Interviewer: How does a nanobody grip a site where greasy helical side chains lie beside a strand and charged loops? The target is a DUF6998 domain-containing protein from Pseudomonadota.

Target sequence: MESIFPGRKFTLDGHLVGSIGEVAAAYIFDLDLNPASTMGHDARSRCGRNVEIKLTQGRSVAIRHEPEHLIVLHRPIGGPLRVVFNGPGSLAWTAAGRMQKNGQRPISLSRLSQISQDVTPEGRLPEVREPPV

Starting nanobody: QVQLVESGGGLVQAGGSLRLSCTASGYTSSIIMMAWYRQAPGKERELVAAITYDGRTIYADSVKGRFTISRDNTKNTVSLQMDSLKPEDTAVYYCNALSFSRRTRSFYEFWGQGTQVTVSS

Predicted structure:
Amino acid sequence: MESIFPGRKFTLDGHLVGSIGEVAAAYIFDLDLNPASTMGHDARSRCGRNVEIKLTQGRSVAIRHEPEHLIVLHRPIGGPLRVVFNGPGSLAWTAAGRMQKNGQRPISLSRLSQISQDVTPEGRLPEVREPPV
Amino acid sequence: QVQLVESGGGLVQAGGSLRLSCTASGYTSSIIMMAWYRQAPGKERELVAAITYDGRTIYADSVKGRFTISRDNTKNTVSLQMDSLKPEDTAVYYCNALSFSRRTRSFYEFWGQGTQVTVSS
Repeated sequence: MESIFPGRKFTLDGHLVGSIGEVAAAYIFDLDLNPASTMGHDARSRCGRNVEIKLTQGRSVAIRHEPEHLIVLHRPIGGPLRVVFNGPGSLAWTAAGRMQKNGQRPISLSRLSQISQDVTPEGRLPEVREPPV
Repeated sequence: QVQLVESGGGLVQAGGSLRLSCTASGYTSSIIMMAWYRQAPGKERELVAAITYDGRTIYADSVKGRFTISRDNTKNTVSLQMDSLKPEDTAVYYCNALSFSRRTRSFYEFWGQGTQVTVSS
């Protein structure tokens, strides 16, 4: 559907889930979004980290492989899209549940919020884009 | 906090053109993206085009090559130039703005009231 995001599935409603949420995160964290066919990560940071971006309206996300860096966004019903996790993928991978039959390991948003407290400043990607004047 | 006012809708013959405009007011310093969505009767609201503060653009496949989103030098006004209009473009068009707060680490959406675009055959 969107030419800037070839091969990505598109949310059909007007909510901030899917492609628009990824573009918004890429803007704030100054990421280069990868084509959807790129294995193992969604974007690349200015300092060269590979970044996986997960968005959900639910209570958990799932990861298939240990990402180098993970950003998790959550849109609660009736609420704004918020950043739940911004940190090393190893922290999320270590905290994730057991591998499920679909080849993914689940992690709850509450667990991600807890482990987010363990992320050092060096482990976060900065919010480098300034708001408009 | 943020108010959006659309203009430029109306009735046009197929093959014609319209230009929509949307001006944001209020607390606009945190706006990072503005967009146009549309909703035809009985259909879900869909993204038409978006533009980031730094000028990156996104278009739905159905309008690519026919519609152009742009923003003016003030960065508080976004326009949608709609050329080669088709009857299937008939919809209510909504302006959307997205802001980000570093304090809450959250993105906030704001919507206009909508403007009707009708393309007759």

Designer: It has to cover nonpolar surface while giving polar groups partners or access to water. Every structure and change in binding here is computed, with no measurement to confirm it. Numbering runs sequentially along each chain, without an antibody scheme.

Interviewer: Does R56D/F107H in the binder reduce binding?

Designer: Yes, it is predicted to reduce it sharply, and the variant cannot be placed reliably. R56 in CDR2 has no lasting contact, while F107 in CDR3 nestles against target A24, I28 and L81 and shares a backbone hydrogen bond with L81. Polar histidine probably suits that patch poorly, though the mutations are not separated.

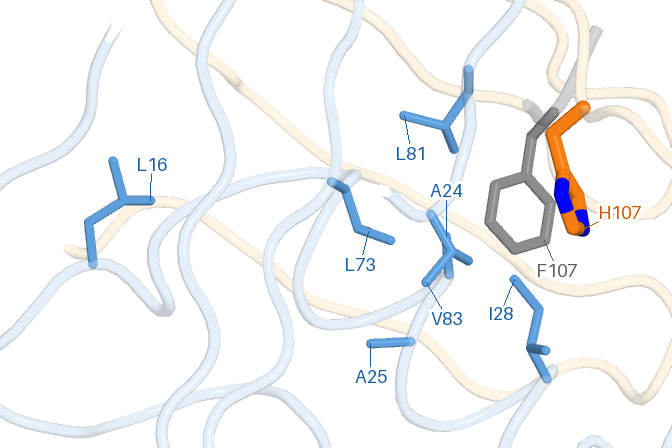
F107H near target A24, I28 and L81, with the old side chain gray, the new one orange and target residues blue. Each close-up shows one of several predicted models, with close polar atoms joined by dashes; a bond that most other predictions lack is treated as absent in the text.

Interviewer: True or false: Y53I/I58L would cost some binding.

Designer: False; predicted binding is retained. In CDR2, I53 keeps the tyrosine's contact with target Y27 but loses P132. The pose shifts, bringing L58 against target F5 and F10, which may compensate. We keep the starting design.

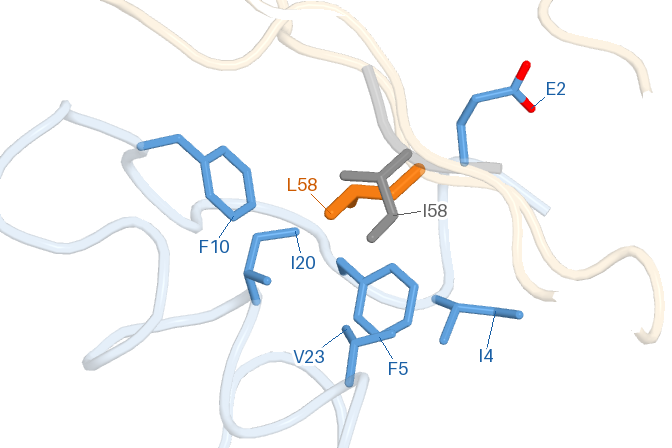
I58L near target F5 and F10.

Interviewer: Would I32V/S101N bind less well?

Designer: Yes, less well in the prediction, with no dependable pose. I32 in CDR1 leans on target Y27, whereas S101 in CDR3 has no steady partner. The shorter valine may fit less snugly, but either mutation could be responsible.

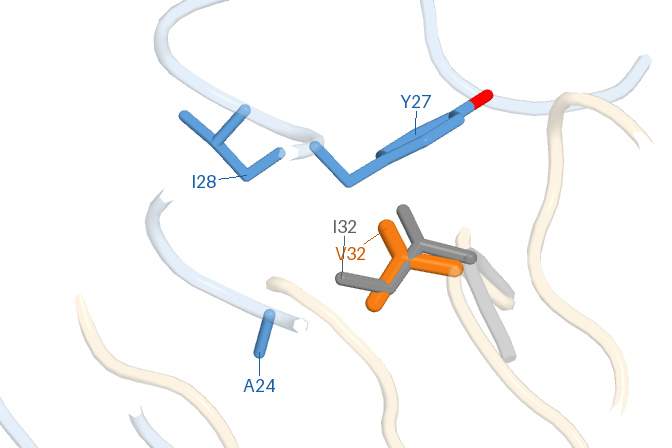
I32V, laid onto the earlier pose, near target A24, Y27 and I28.

Interviewer: True or false: with S30G, the nanobody no longer binds as well.

Designer: False; it is predicted to bind better, and this becomes the working design. The CDR1 serine has no stable contact, and glycine only grazes target P131. That explains little, but glycine's flexibility may let the loop settle as the pose shifts.

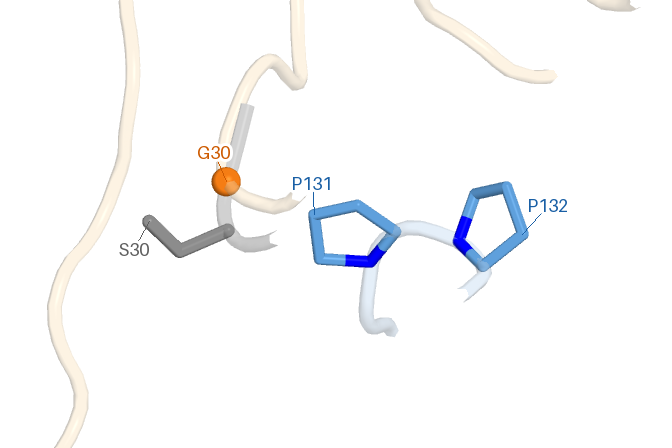
S30G near target P131 and P132.

Interviewer: What's Y53F/R102P likely to do to binding?

Designer: Likely diminish it greatly. In the working design, CDR3's R102 hydrogen-bonds to the backbone of target E127 and forms a salt bridge with E130. Proline can do neither and simply rests against R129. F53 keeps target Y27 and trades P132 for V23 and A26, while binder I32, M33 and L47 lose helix contacts.

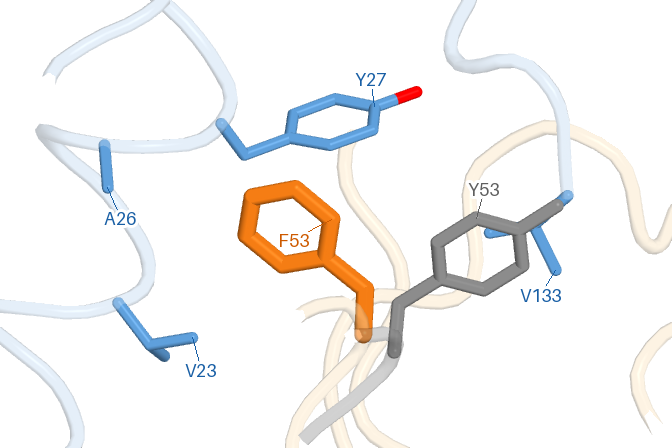
Y53F near target V23, A26 and Y27, with the old binder laid onto the new pose.

Interviewer: Can you tell me whether I58D improves or worsens binding?

Designer: It worsens predicted binding. I58 now lies against target V23, and aspartate ends up by H15 and L16 in a different pose. Replacing a hydrophobic contact with a charge plausibly unsettles this arrangement.

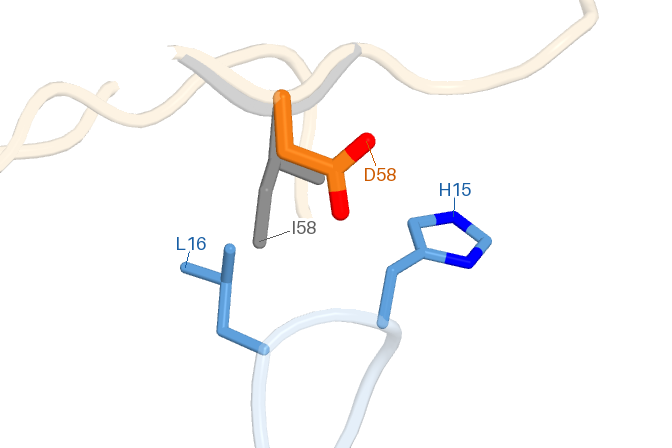
I58D near target H15 and L16, with the old binder laid onto the new pose.

Interviewer: Does R102P alone reduce binding?

Designer: Yes, the predicted drop is large. The bonds to target E127 and E130 vanish, proline finds no steady partner, and the same helix contacts are lost as with Y53F/R102P. This mutation suffices for such a drop, perhaps because arginine's polar bonds hold this pose in place.

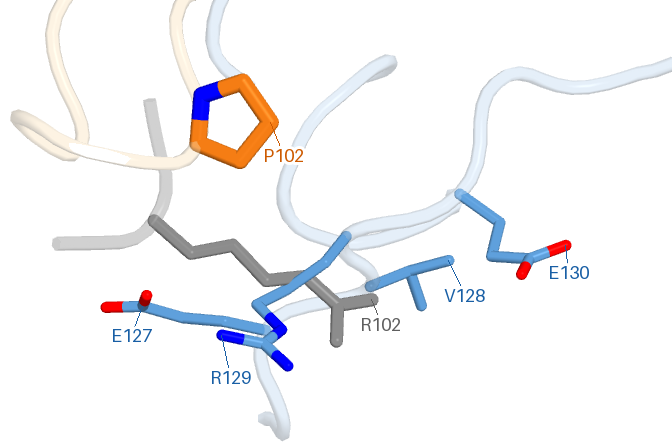
R102P near target E127, R129 and E130.

Interviewer: True or false: I32V/M33V would cost some binding.

Designer: True, some is lost in the prediction. V32 keeps target Y27 and P131 but no longer reaches A24 or I28. Its CDR1 neighbor V33 retains methionine's partners, I20, V23 and A24. Shorter side chains may fill this space less well, though neither mutation is isolated.

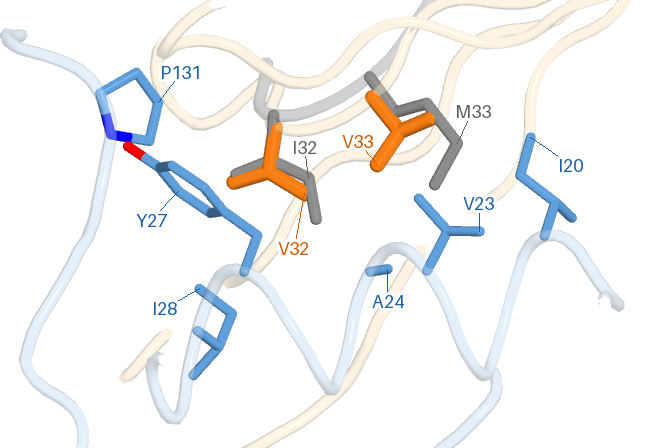
I32V/M33V near target I20, V23, A24, Y27 and I28.

Interviewer: Would G30L/R105N bind less well than the working design?

Designer: Yes, it is expected to bind less well. L30 brushes target Y27 and E130 instead of P131, and binder Y53 loses target P132. In CDR3, N105 keeps the backbone bond to target V83 and adds further contact there, while binder R102 gains a salt bridge with E127. Those gains leave the decline unexplained; losing glycine's flexibility is one possibility.

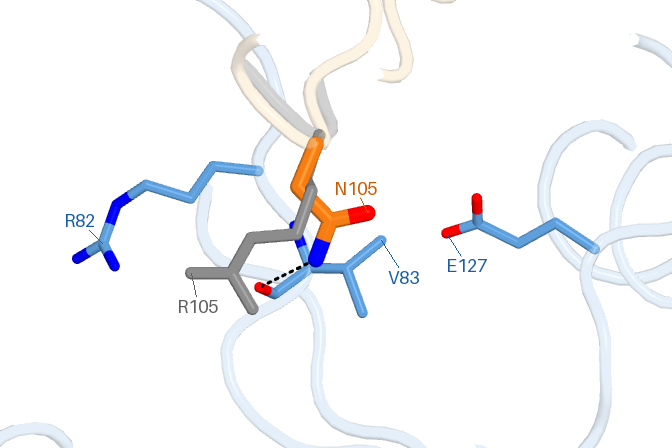
R105N near target R82, V83 and E127.

Interviewer: True or false: with T52I/S106A, the nanobody no longer binds as well.

Designer: False; predicted binding is far better, and both mutations join the working design. In CDR2, I52 meets target V23, where threonine touched Y27. In CDR3, A106 keeps serine's place against target P80 and R82. Both mutations remove a hydroxyl, which may make burial easier, but I cannot divide the credit. The pose also shifts: binder Y53 gains target V23, F100 gains Y27 and R102 rests along R129, while I32 and M33 give up some helix contacts.

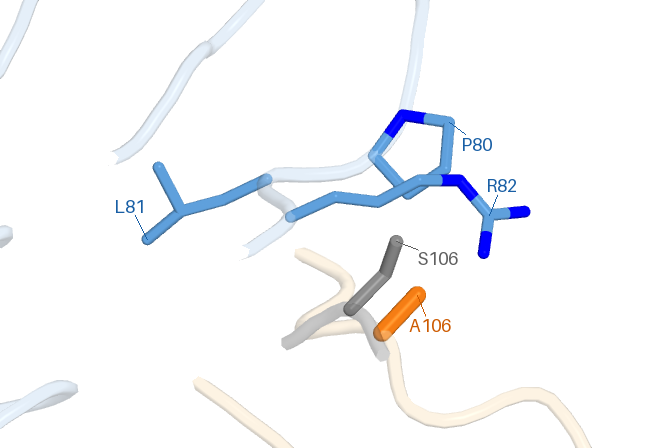
S106A near target P80, L81 and R82.

Interviewer: What's T104D likely to do to binding?

Designer: Likely nothing. The backbone of T104 in CDR3 hydrogen-bonds to target R82, whereas aspartate merely skims that residue and forms no salt bridge. Binder L98 picks up target I20, possibly offsetting the loss. We keep threonine.

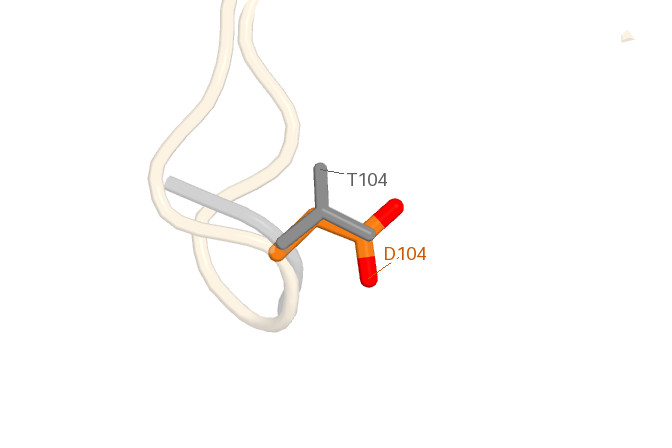
T104D, with no target residue close enough to be drawn.

Interviewer: Can you tell me whether Y59D/F100S improves or worsens binding?

Designer: It worsens it greatly in the model. Position 59 in CDR2 has no lasting contact either way. CDR3's F100 covers target Y27 and I28, while serine only grazes Y27 and P131, and binder R102 loses target R129. The missing ring is the likelier cause, though Y59D could affect the nanobody's own structure.

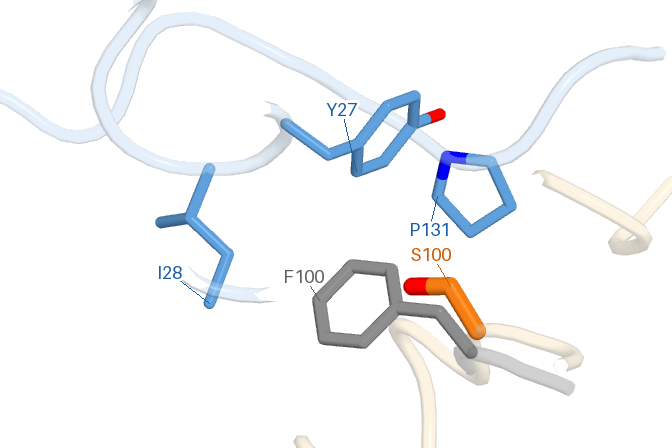
F100S near target Y27, I28 and P131.

Interviewer: Does Y53F/R102P reduce binding in the current working design?

Designer: No, predicted binding holds, though we don't adopt the pair. F53 keeps target V23, A26 and Y27, so the hydroxyl seems dispensable. R102 now only lies against target R129, which proline still touches lightly. With the earlier salt bridge already gone, there is apparently less to lose.

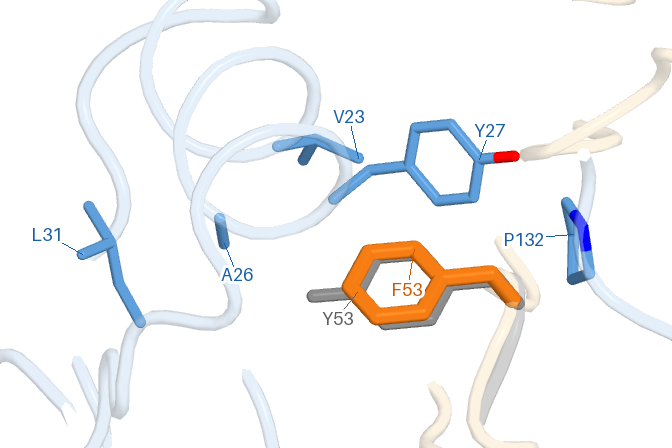
Y53F near target V23, A26 and Y27.

Interviewer: True or false: I58D/F100Y would cost some binding.

Designer: False; modelled binding is retained, and the working design stays. Y100 covers target Y27 and I28 as phenylalanine does, consistent with the ring being what matters. I58 has no steady partner at this stage, and D58 hydrogen-bonds to target S3 and touches L12 in a shifted pose.

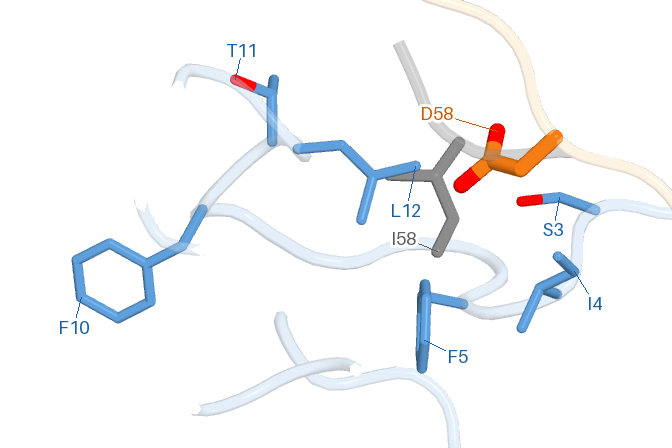
I58D near target S3 and L12.

Interviewer: Would I32A/Y53F bind less well?

Designer: No, about as well in the prediction, so neither is kept. Alanine still reaches target Y27, and F53 holds A26 and Y27 while losing V23. Bulk at position 32 seems less important in this pose, where isoleucine has already left target A24 and I28.

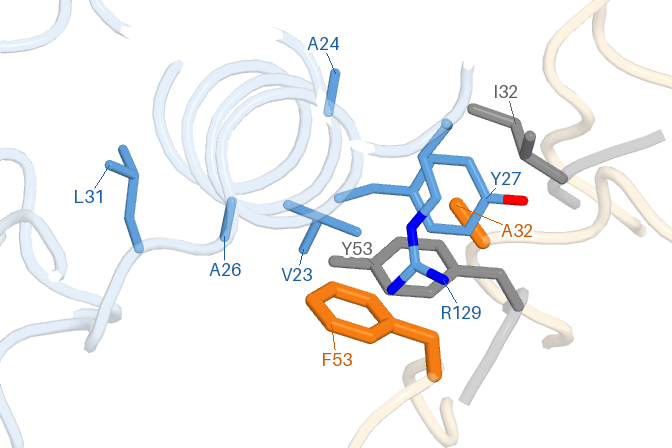
I32A/Y53F near target V23, A26 and Y27.

Interviewer: True or false: with I58D alone, this design no longer binds as well.

Designer: False; it is predicted to bind just as well. Aspartate lightly brushes target H15. Isoleucine no longer contacts target V23, which probably explains why this mutation now costs nothing. We leave it out.

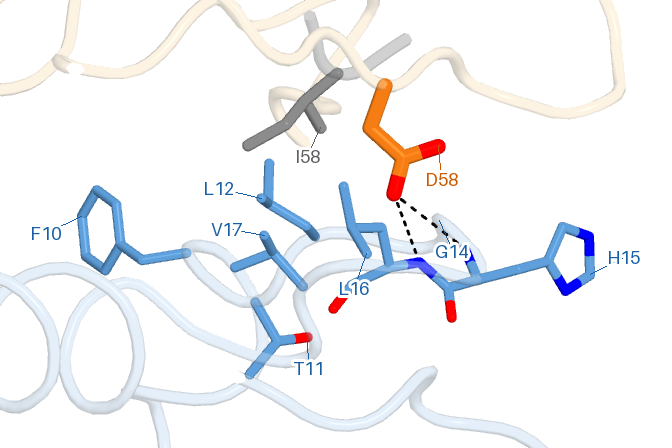
I58D near target H15 and L16.

Interviewer: Which design is best overall?

Designer: S30G/T52I/S106A, predicted to bind far better than the start, with a confidently modelled interface.

Final sequence: QVQLVESGGGLVQAGGSLRLSCTASGYTSGIIMMAWYRQAPGKERELVAAIIYDGRTIYADSVKGRFTISRDNTKNTVSLQMDSLKPEDTAVYYCNALSFSRRTRAFYEFWGQGTQVTVSS

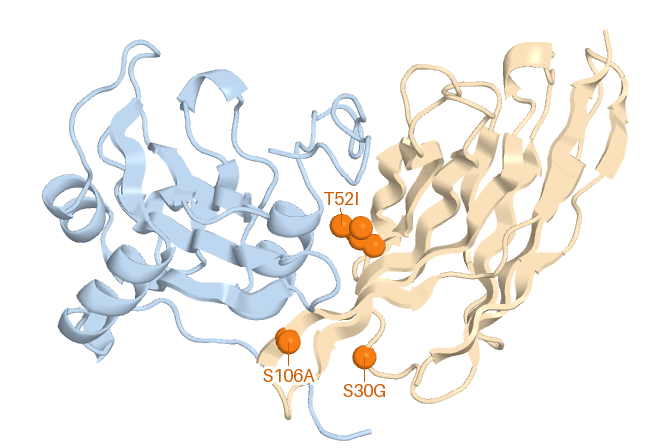
The final complex, with the target pale blue, the binder pale orange and side chains that differ from the start as orange spheres.

Interviewer: What does this target want from a binder?

Designer: The predictions favor nonpolar cover for its helical patch: aromatic rings at binder 100 and 107 over target A24, Y27 and I28, and I52 with a ring at 53 around V23 and A26. They favor glycine at 30 and, alongside I52, alanine at 106 against target P80 and R82. CDR3 also makes backbone bonds to target L81 and R82, and binder R105 and E109 form salt bridges with target E127 and R75, whose individual value is untested.

Avoid small or polar replacements for F100 and F107, although that evidence comes from paired mutations. Binder positions 32, 58 and 102 appear to depend on the pose: avoid shrinking 32 when it reaches deep into the helical patch, charging 58 when it covers target V23, or removing R102 when it bonds to the target's acidic loop.